# Mutations in an antibody Fv modelled against acyl carrier protein

The starting design was an antibody Fv directed at a largely helical face of acyl carrier protein from Bacillota. All structures and binding outcomes described here were computed rather than measured.

Target: MNEVKEKIRQFLSRFFYSNDIQDDDNILEMDTVNSLFTMQLLMFLESEFKFQVSNEDIDLENFKSINAIVNYLRKKGVS

Starting design: VH: EVKLQESGGGLVQPGGSLKLSCATSGFTIRKYDMYWVRQTPEKRLEWVAYINAFSSRTYYPDTVKGRFTISRDNAKNTLYLQMSRLKSEDTAMYYCARFDIISGMTYWGQGTTVTVSS VL: DIVLTQSPSSLSASLGDTITITCHASQNDNSFLSWYQQKPGNIPKLLIYKASSLQTGVPSRFSGSGSGTGFTLTISSLQPEDIATYYCQQLGSNSVTFGGGTKLEIK

Backbone model:
């Protein structure tokens, strides 16, 4: 679980000046975020954790924070 | 069923203002990034406005920045484009589009025509 | 700013032909490239996203390829309903850019 969060934090560090992002911070509300960031996040998750997002999973609530992403990955059986 | 329908287009003189609406149904607009895209009489497609789902962040190309404002009313499930200081170059069919995190701009409305002419 | 140069601007082909349309980006922005079809009188329809992923309901005779700055849409076994203008589109960091379009005619 800490390993999964660390991989997510490493990805996020490419987009944010501060690495002080809390696990429940809404990363999709941050000023530098746009549609490209969201698609790149999705591609990162699919590649790193070897699964495919389905149409039933299209809900930005699943990806709005580190904790949300971890819970989503757990539901998909990847962590 | 996802549906988007634009309205509010028409004929306007240069320097004028117009507000477009995009009524949506079959989804909750507050959960999606939304776009306005226009198609010129020469059939070129041009992005004109973006609004973020969560933070009301907005972006515009330089061609319309400062003249166009995208907004939404989540209670009415409606997207807006306020256009001011209109130019003849703004003549186009205006579409709203929903951004899907997997595939991008998958759902488009039928469009509303704006004609800027003296 | 990314400039998408789409070629050819128009193309005439026969039923059953295989054709290709190219899209060149002025810089590699690690962005997503999509292909759209617009039939006469209709709104644009998404065909391909992420350069090579086929949108649901799109016939398999449509395919996309490429990465970086060079991208190709291939249409095989041309059908009468493929008469349309085709556009590439790149989603960039703070922008969305469309190619100039390719008008396909079937003789």

Heavy- and light-chain residues carry the prefixes H: and L:, and target residues carry none. Numbering is sequential along each chain.

H:Asp33 and H:Tyr35 hydrogen-bonded to Ser35, against which H:Phe99 and L:Leu91 also packed. CDR-H3 reached a hydrophobic patch around Leu42, Ile58 and Leu60. CDR-H2 lay along the stretch from Leu28 to Asn34, and L:Phe32 rested on Met39, Gln40 and Met43.

## Trial 1: H:isoleucine 101 to tyrosine

H:Ile101, in CDR-H3, packed against Thr38, Leu42, Ile58, Leu60 and Phe63. With the mutation, predicted binding was stronger, and this design became the running best. Tyrosine kept only Thr38 and Leu60, but H:Ser56 gained a hydrogen bond to Glu29 and H:Tyr59 one to the Val33 backbone. The benefit may have come from a reseating of CDR-H2.

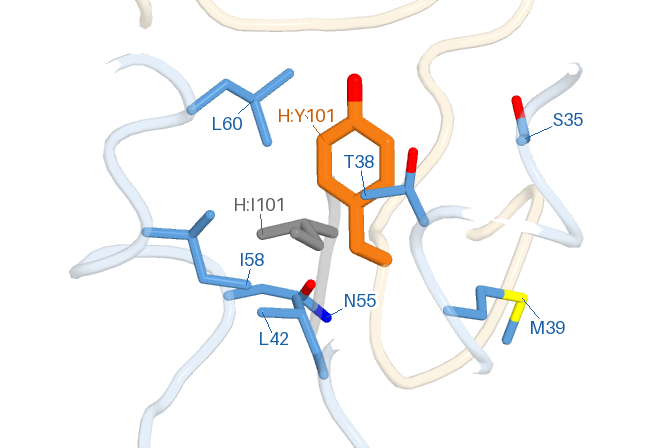
H:isoleucine 101 to tyrosine near Thr38, Leu42 and Leu60, with the old side chain gray, the new one orange and target residues blue. Only one of the repeated predictions is pictured each time, with dashes for its possible hydrogen bonds; the text counts only contacts that most of the models share.

## Trial 2: L:leucine 91 to threonine

In CDR-L3, L:Leu91 lay against Ser35 and Leu36. The mutation was computed to be unfavorable and was dropped. Threonine packed only on Met39, and heavy-chain packing on Asn34 was lost. The shorter, more polar side chain probably covered this helix poorly.

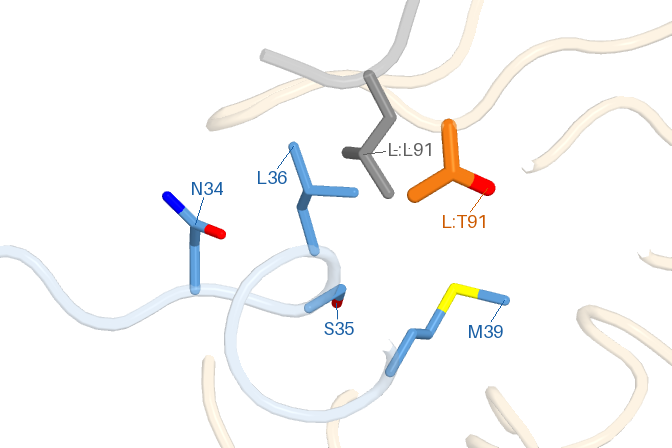
L:leucine 91 to threonine, with Ser35, Leu36 and Met39.

## Trial 3: H:phenylalanine 99 to histidine, H:aspartate 100 to histidine and H:isoleucine 102 to leucine

Within CDR-H3, H:Phe99 packed on Ser35 and Met39 and H:Ile102 on Asn55 and Ile58, while H:Asp100 had no stable partner. Predicted binding was much weaker, so none was kept. H:His99 held Met39 alone, H:His100 hydrogen-bonded to the Asn55 backbone, and H:Leu102 exchanged Ile58 for Leu42 and Val53. CDR-H2 also lost hydrogen bonds. Replacing a hydrophobic ring with a polar one may have been costly, but no mutation was isolated.

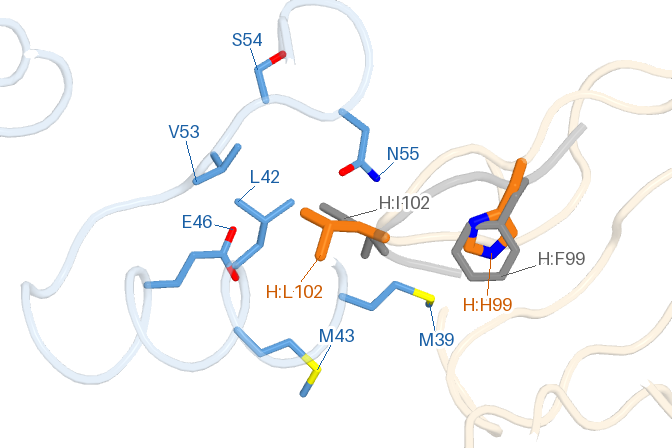
H:phenylalanine 99 to histidine and H:isoleucine 102 to leucine, with Met39, Leu42, Val53 and Asn55.

## Trial 4: H:serine 103 to threonine

H:Ser103 only grazed Met39. The predicted effect was neutral, and serine stayed. Threonine was equally peripheral, so its extra methyl group apparently found little to do.

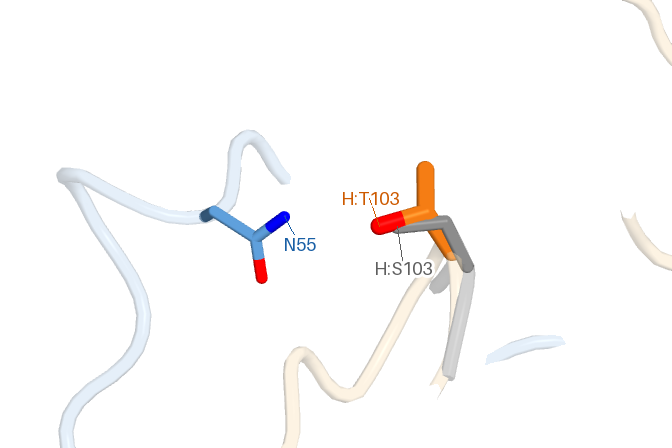
H:serine 103 to threonine, with Asn55.

## Trial 5: H:aspartate 100 to isoleucine

H:Asp100 made no persistent contact with the target. Replacing it was predicted to be very harmful, and the running best stood. Isoleucine reached Ile58, but H:Phe99 left Ser35, and H:Tyr50 and L:Gly92 lost contacts with Asn34. Aspartate may have supported the loop conformation that positioned its neighbors.

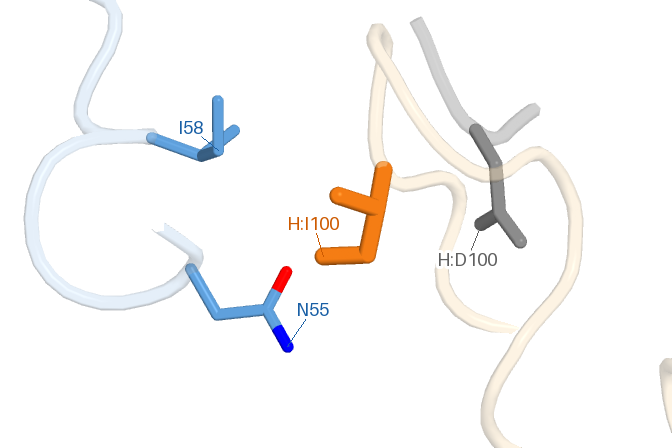
H:aspartate 100 to isoleucine, with Asn55 and Ile58.

## Trial 6: H:tyrosine 101 to histidine

H:Tyr101 sat on Thr38 and Leu60. Predicted binding weakened, and tyrosine was retained. Histidine kept those contacts and added Met39, and CDR-H1 gained salt bridges, but the CDR-H2 hydrogen bonds gained in trial 1 disappeared. The more polar imidazole was plausibly a poorer match for this hydrophobic patch.

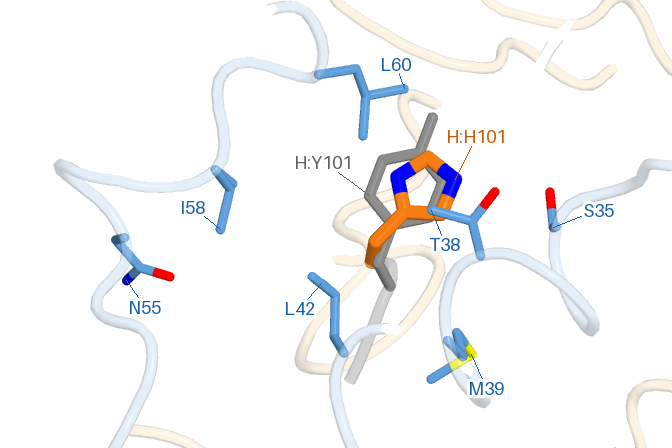
H:tyrosine 101 to histidine, with Thr38, Met39 and Leu60.

## Trial 7: H:phenylalanine 54 to histidine, H:tyrosine 59 to phenylalanine and L:asparagine 30 to aspartate

In CDR-H2, H:Phe54 covered Leu28, Glu29 and Leu60, and H:Tyr59 hydrogen-bonded to the Thr32 and Val33 backbone. The backbone of L:Asn30, in CDR-L1, bonded to Gln40. The combined predicted effect was negative, and the set was discarded. H:His54 bonded to Glu61 but left Leu28 and Glu29, H:Phe59 made only glancing contact, and L:Asp30 added a salt bridge to Arg14. The new polar contacts may not have repaid the lost packing.

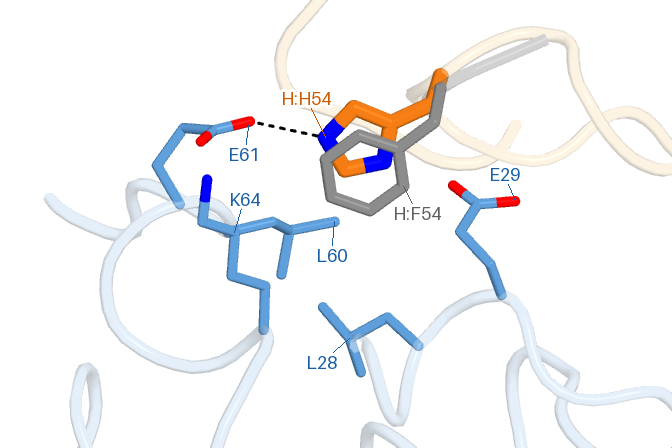
H:phenylalanine 54 to histidine, with Leu28, Glu29, Leu60 and Glu61.

## Trial 8: H:tyrosine 59 to leucine, H:aspartate 100 to glutamine and H:isoleucine 102 to histidine

H:Tyr59 engaged Thr32 through Asn34, H:Asp100 lacked a regular partner, and H:Ile102 lay on Asn55 and Ile58. Together the mutations were computed to be unfavorable and were not adopted. H:Leu59 scarcely reached Asn34, H:Gln100 hydrogen-bonded to Asn55, and H:His102 traded its packing for a bond to the Val53 backbone. CDR-H2 also lost polar contacts with Glu29 and Asp31. The cause could not be assigned to one position.

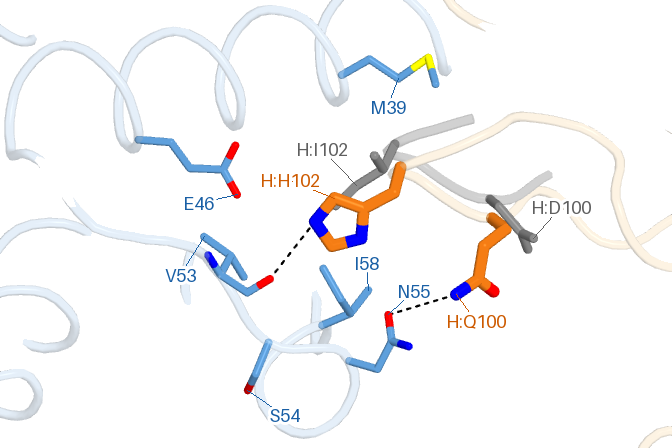
H:aspartate 100 to glutamine and H:isoleucine 102 to histidine, with Val53, Asn55 and Ile58.

## Trial 9: H:alanine 53 to phenylalanine, H:serine 56 to asparagine and H:tyrosine 101 to isoleucine

H:Ala53 brushed Leu60, H:Ser56 hydrogen-bonded to Glu29, and H:Tyr101 packed on Thr38 and Leu60. The predicted effect was strongly negative, leaving the running best unchanged. H:Phe53 packed on Leu28 and Leu60 while H:Phe54 lost Leu60, suggesting competition between the rings. H:Asn56 bonded to the Glu29 backbone, and H:Ile101 regained Leu42, Ile58 and Phe63. Undoing trial 1 probably contributed as well.

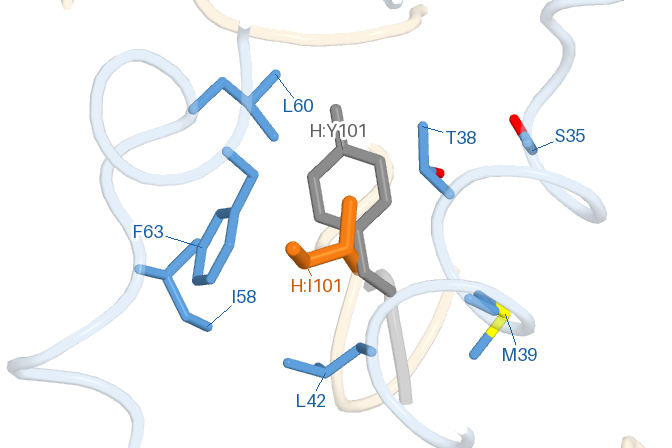
H:tyrosine 101 to isoleucine, with Leu42, Ile58, Leu60 and Phe63.

## Trial 10: H:tyrosine 59 to lysine

Besides its backbone hydrogen bonds, H:Tyr59 packed on Thr32 and Asn34. The mutation was predicted to be harmless but was not carried forward. Lysine only skimmed Asp31 through Asn34. The tyrosine's contacts therefore seemed dispensable, and their loss alone was unlikely to explain trials 7 and 8.

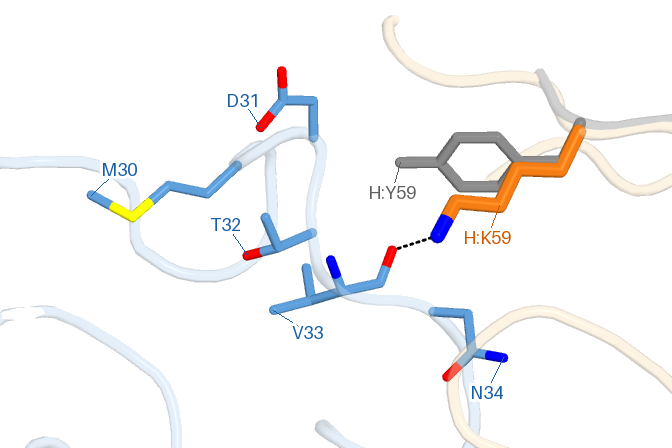
H:tyrosine 59 to lysine, with Asp31, Thr32, Val33 and Asn34.

## Trial 11: H:phenylalanine 99 to alanine

The H:Phe99 ring rested on Ser35 and Met39. The mutation was computed to be highly unfavorable and was rejected. The complex could not be modelled reliably, so no new contacts could be described. Removing the ring probably left a cavity at the center of the interface.

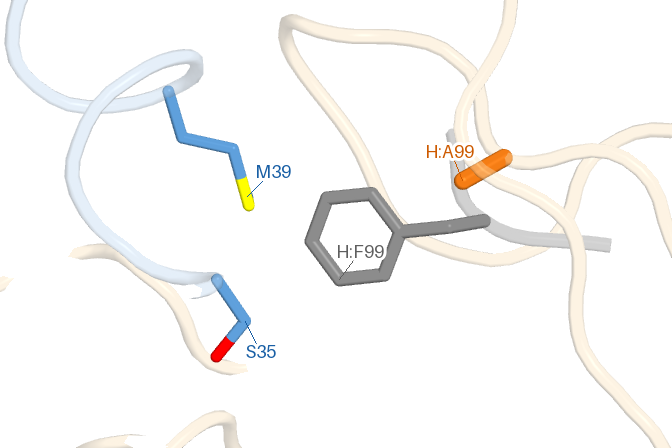
H:phenylalanine 99 to alanine, with Ser35 and Met39.

## Trial 12: H:asparagine 52 to leucine

H:Asn52, in CDR-H2, made marginal contact with Leu28 and Glu29. The mutation was predicted to be helpful and gave a new running best. Leucine packed on Val33 and Asn34, and H:Tyr50 moved from Asn34 to Ser35, bonding to its backbone, although H:Ser56 released Glu29. A nonpolar side chain apparently filled space that asparagine had used poorly.

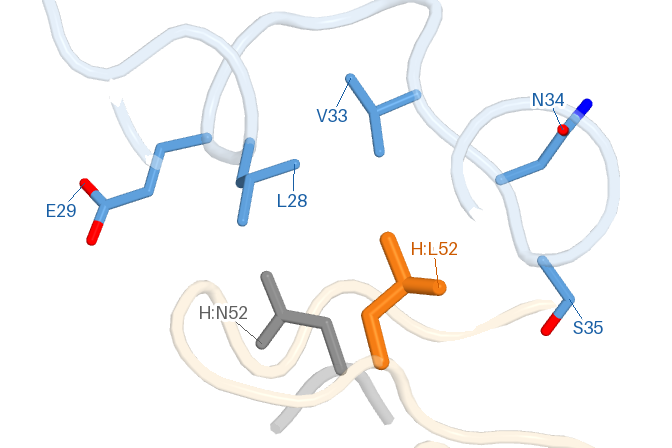
H:asparagine 52 to leucine, with Glu29, Val33 and Asn34.

## Trial 13: H:arginine 57 to lysine

H:Arg57 formed a salt bridge with Asp31 and hydrogen-bonded to the Glu29 and Met30 backbone. Predicted binding was essentially unchanged, and arginine remained. Lysine made just a hydrogen bond to the Asp31 backbone, suggesting that the salt bridge added little, as is common where solvent competes.

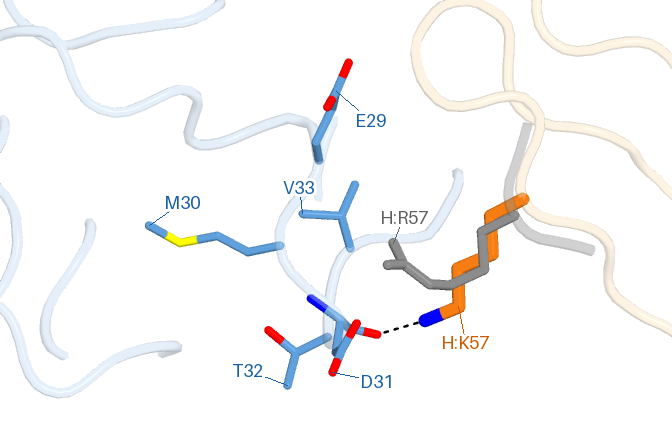
H:arginine 57 to lysine, with Glu29, Met30 and Asp31.

## Trial 14: L:phenylalanine 32 to isoleucine

In CDR-L1, L:Phe32 spanned Leu36, Met39, Gln40 and Met43. The mutation was computed to be neutral and was set aside. Isoleucine retained Leu36 and Met39, so nonpolar cover of these residues seemed sufficient.

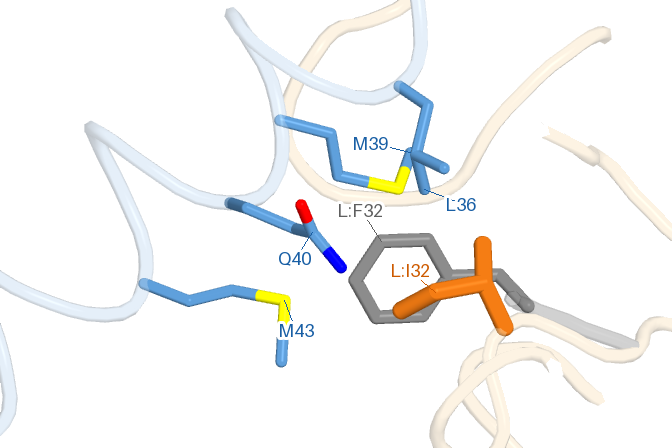
L:phenylalanine 32 to isoleucine, with Leu36, Met39, Gln40 and Met43.

## Trial 15: H:leucine 52 to isoleucine, H:arginine 57 to asparagine and H:tyrosine 101 to valine

H:Leu52 packed on Val33 and Asn34, H:Arg57 engaged Glu29 through Asp31, and H:Tyr101 now touched Thr38, Leu42, Ile58 and Leu60. The predicted effect was positive, and all three mutations entered the running best. H:Ile52 kept Asn34, H:Asn57 bonded to the Met30 and Val33 backbone, and H:Val101 added Met39 to the tyrosine's contacts. In CDR-H1, H:Lys31 gained a backbone bond with Leu60 and a salt bridge with Glu61, and H:Tyr32 reached Asp59. Smaller side chains may have let the heavy chain settle closer, though no single mutation could be credited.

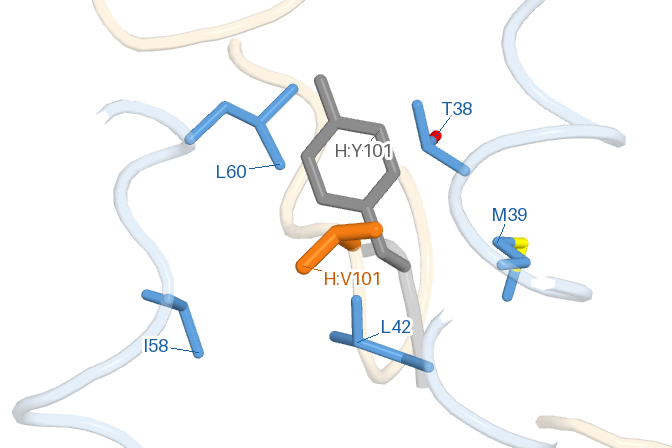
H:tyrosine 101 to valine, with Thr38, Met39, Leu42, Ile58 and Leu60.

## Trial 16: H:tyrosine 32 to phenylalanine, H:tyrosine 35 to arginine and L:glycine 92 to arginine

H:Tyr32 lay on Ile58 and Asp59, H:Tyr35 hydrogen-bonded to Ser35, and L:Gly92 grazed Leu36. Predicted binding fell sharply, and the running best was kept. H:Phe32 lost Asp59, H:Arg35 still bonded to Ser35, and L:Arg92 stayed peripheral. H:Lys31 lost its bonds to Leu60 and Glu61, and H:Tyr50 its bond to Ser35. A positive charge at the center may have been disruptive, but this was not tested alone.

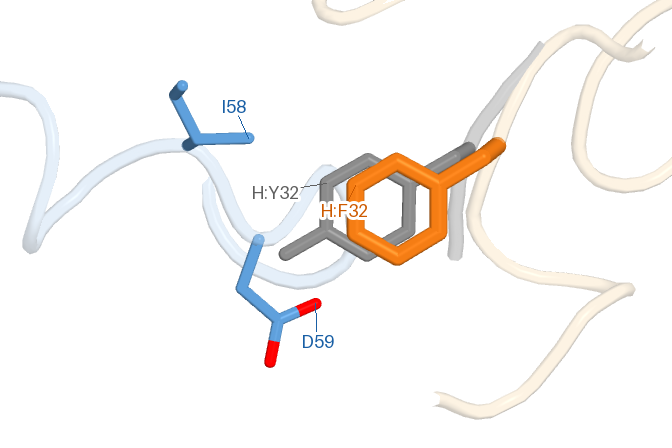
H:tyrosine 32 to phenylalanine, with Ile58 and Asp59.

## Trial 17: L:glycine 92 to arginine

L:Gly92 sat at the fringe of Leu36. On its own, the mutation was predicted to be harmless, and glycine was retained. Arginine likewise hardly met the target, and gains and losses elsewhere apparently balanced. This pointed to the heavy-chain mutations, alone or in combination, as the source of the loss in trial 16.

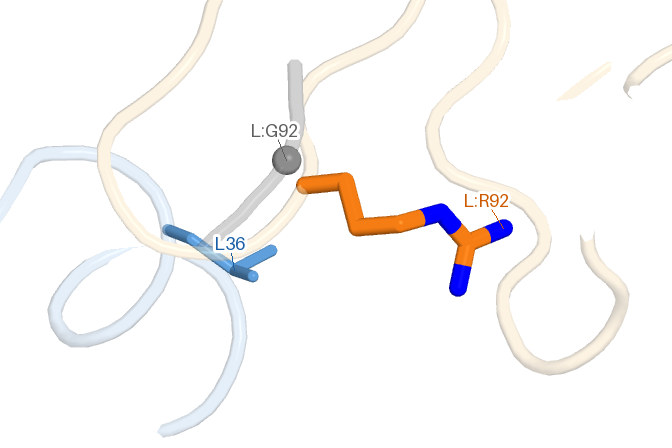
L:glycine 92 to arginine, with Leu36.

## Trial 18: L:leucine 91 to serine

L:Leu91 now packed on Ser35, Leu36 and Met39. Predicted binding was far weaker, so leucine stayed. Serine reached only Met39, and H:Asp33 and H:Phe99 both lost contacts with Ser35. As with threonine, a small polar residue seemed unable to brace this helix.

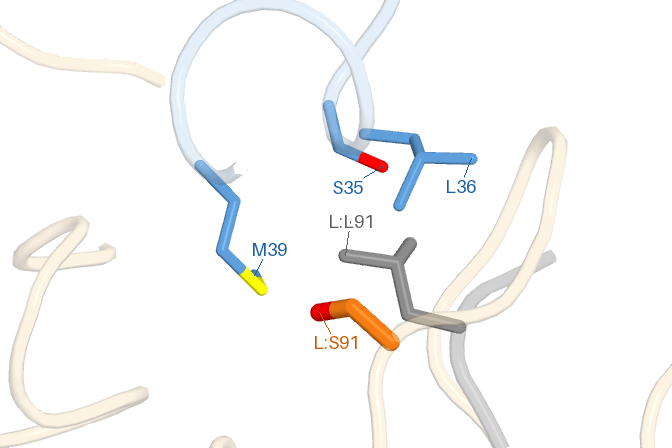
L:leucine 91 to serine, with Ser35, Leu36 and Met39.

## The final design and what the target favors

The best design overall came from trial 15 and differed from the start by H:Ile52, H:Asn57 and H:Val101. Its predicted binding was much stronger than that of the starting design, and its interface was modelled with confidence.

Final design: VH: EVKLQESGGGLVQPGGSLKLSCATSGFTIRKYDMYWVRQTPEKRLEWVAYIIAFSSNTYYPDTVKGRFTISRDNAKNTLYLQMSRLKSEDTAMYYCARFDVISGMTYWGQGTTVTVSS VL: DIVLTQSPSSLSASLGDTITITCHASQNDNSFLSWYQQKPGNIPKLLIYKASSLQTGVPSRFSGSGSGTGFTLTISSLQPEDIATYYCQQLGSNSVTFGGGTKLEIK

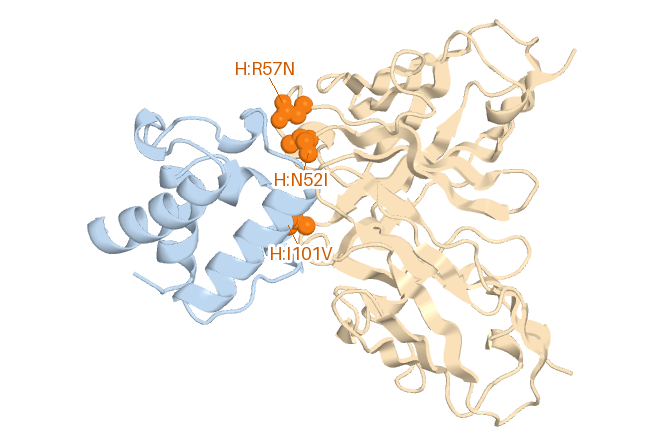
The whole final complex, with the target pale blue, the binder pale orange and side chains differing from the start as orange spheres.

The predictions favored enclosing Ser35, Leu36 and Met39 with large hydrophobic side chains, H:Phe99 and L:Leu91, alongside hydrogen bonds to Ser35 from H:Asp33, H:Tyr35 and H:Tyr50. They also favored an aliphatic residue at H:52 against Asn34. On the patch around Leu42, Ile58 and Leu60, tyrosine at H:101 outperformed isoleucine and histidine, while valine served in combination with H:Ile52 and H:Asn57. Single substitutions were tolerated at H:57, H:59, H:103, L:32 and L:92.

The predictions argued against shrinking H:Phe99, placing small polar residues at L:91, or replacing H:Asp100, since every variant that altered it fared worse. New salt bridges at the rim repeatedly failed to rescue designs that had loosened their predicted hold on Asn34 and Ser35.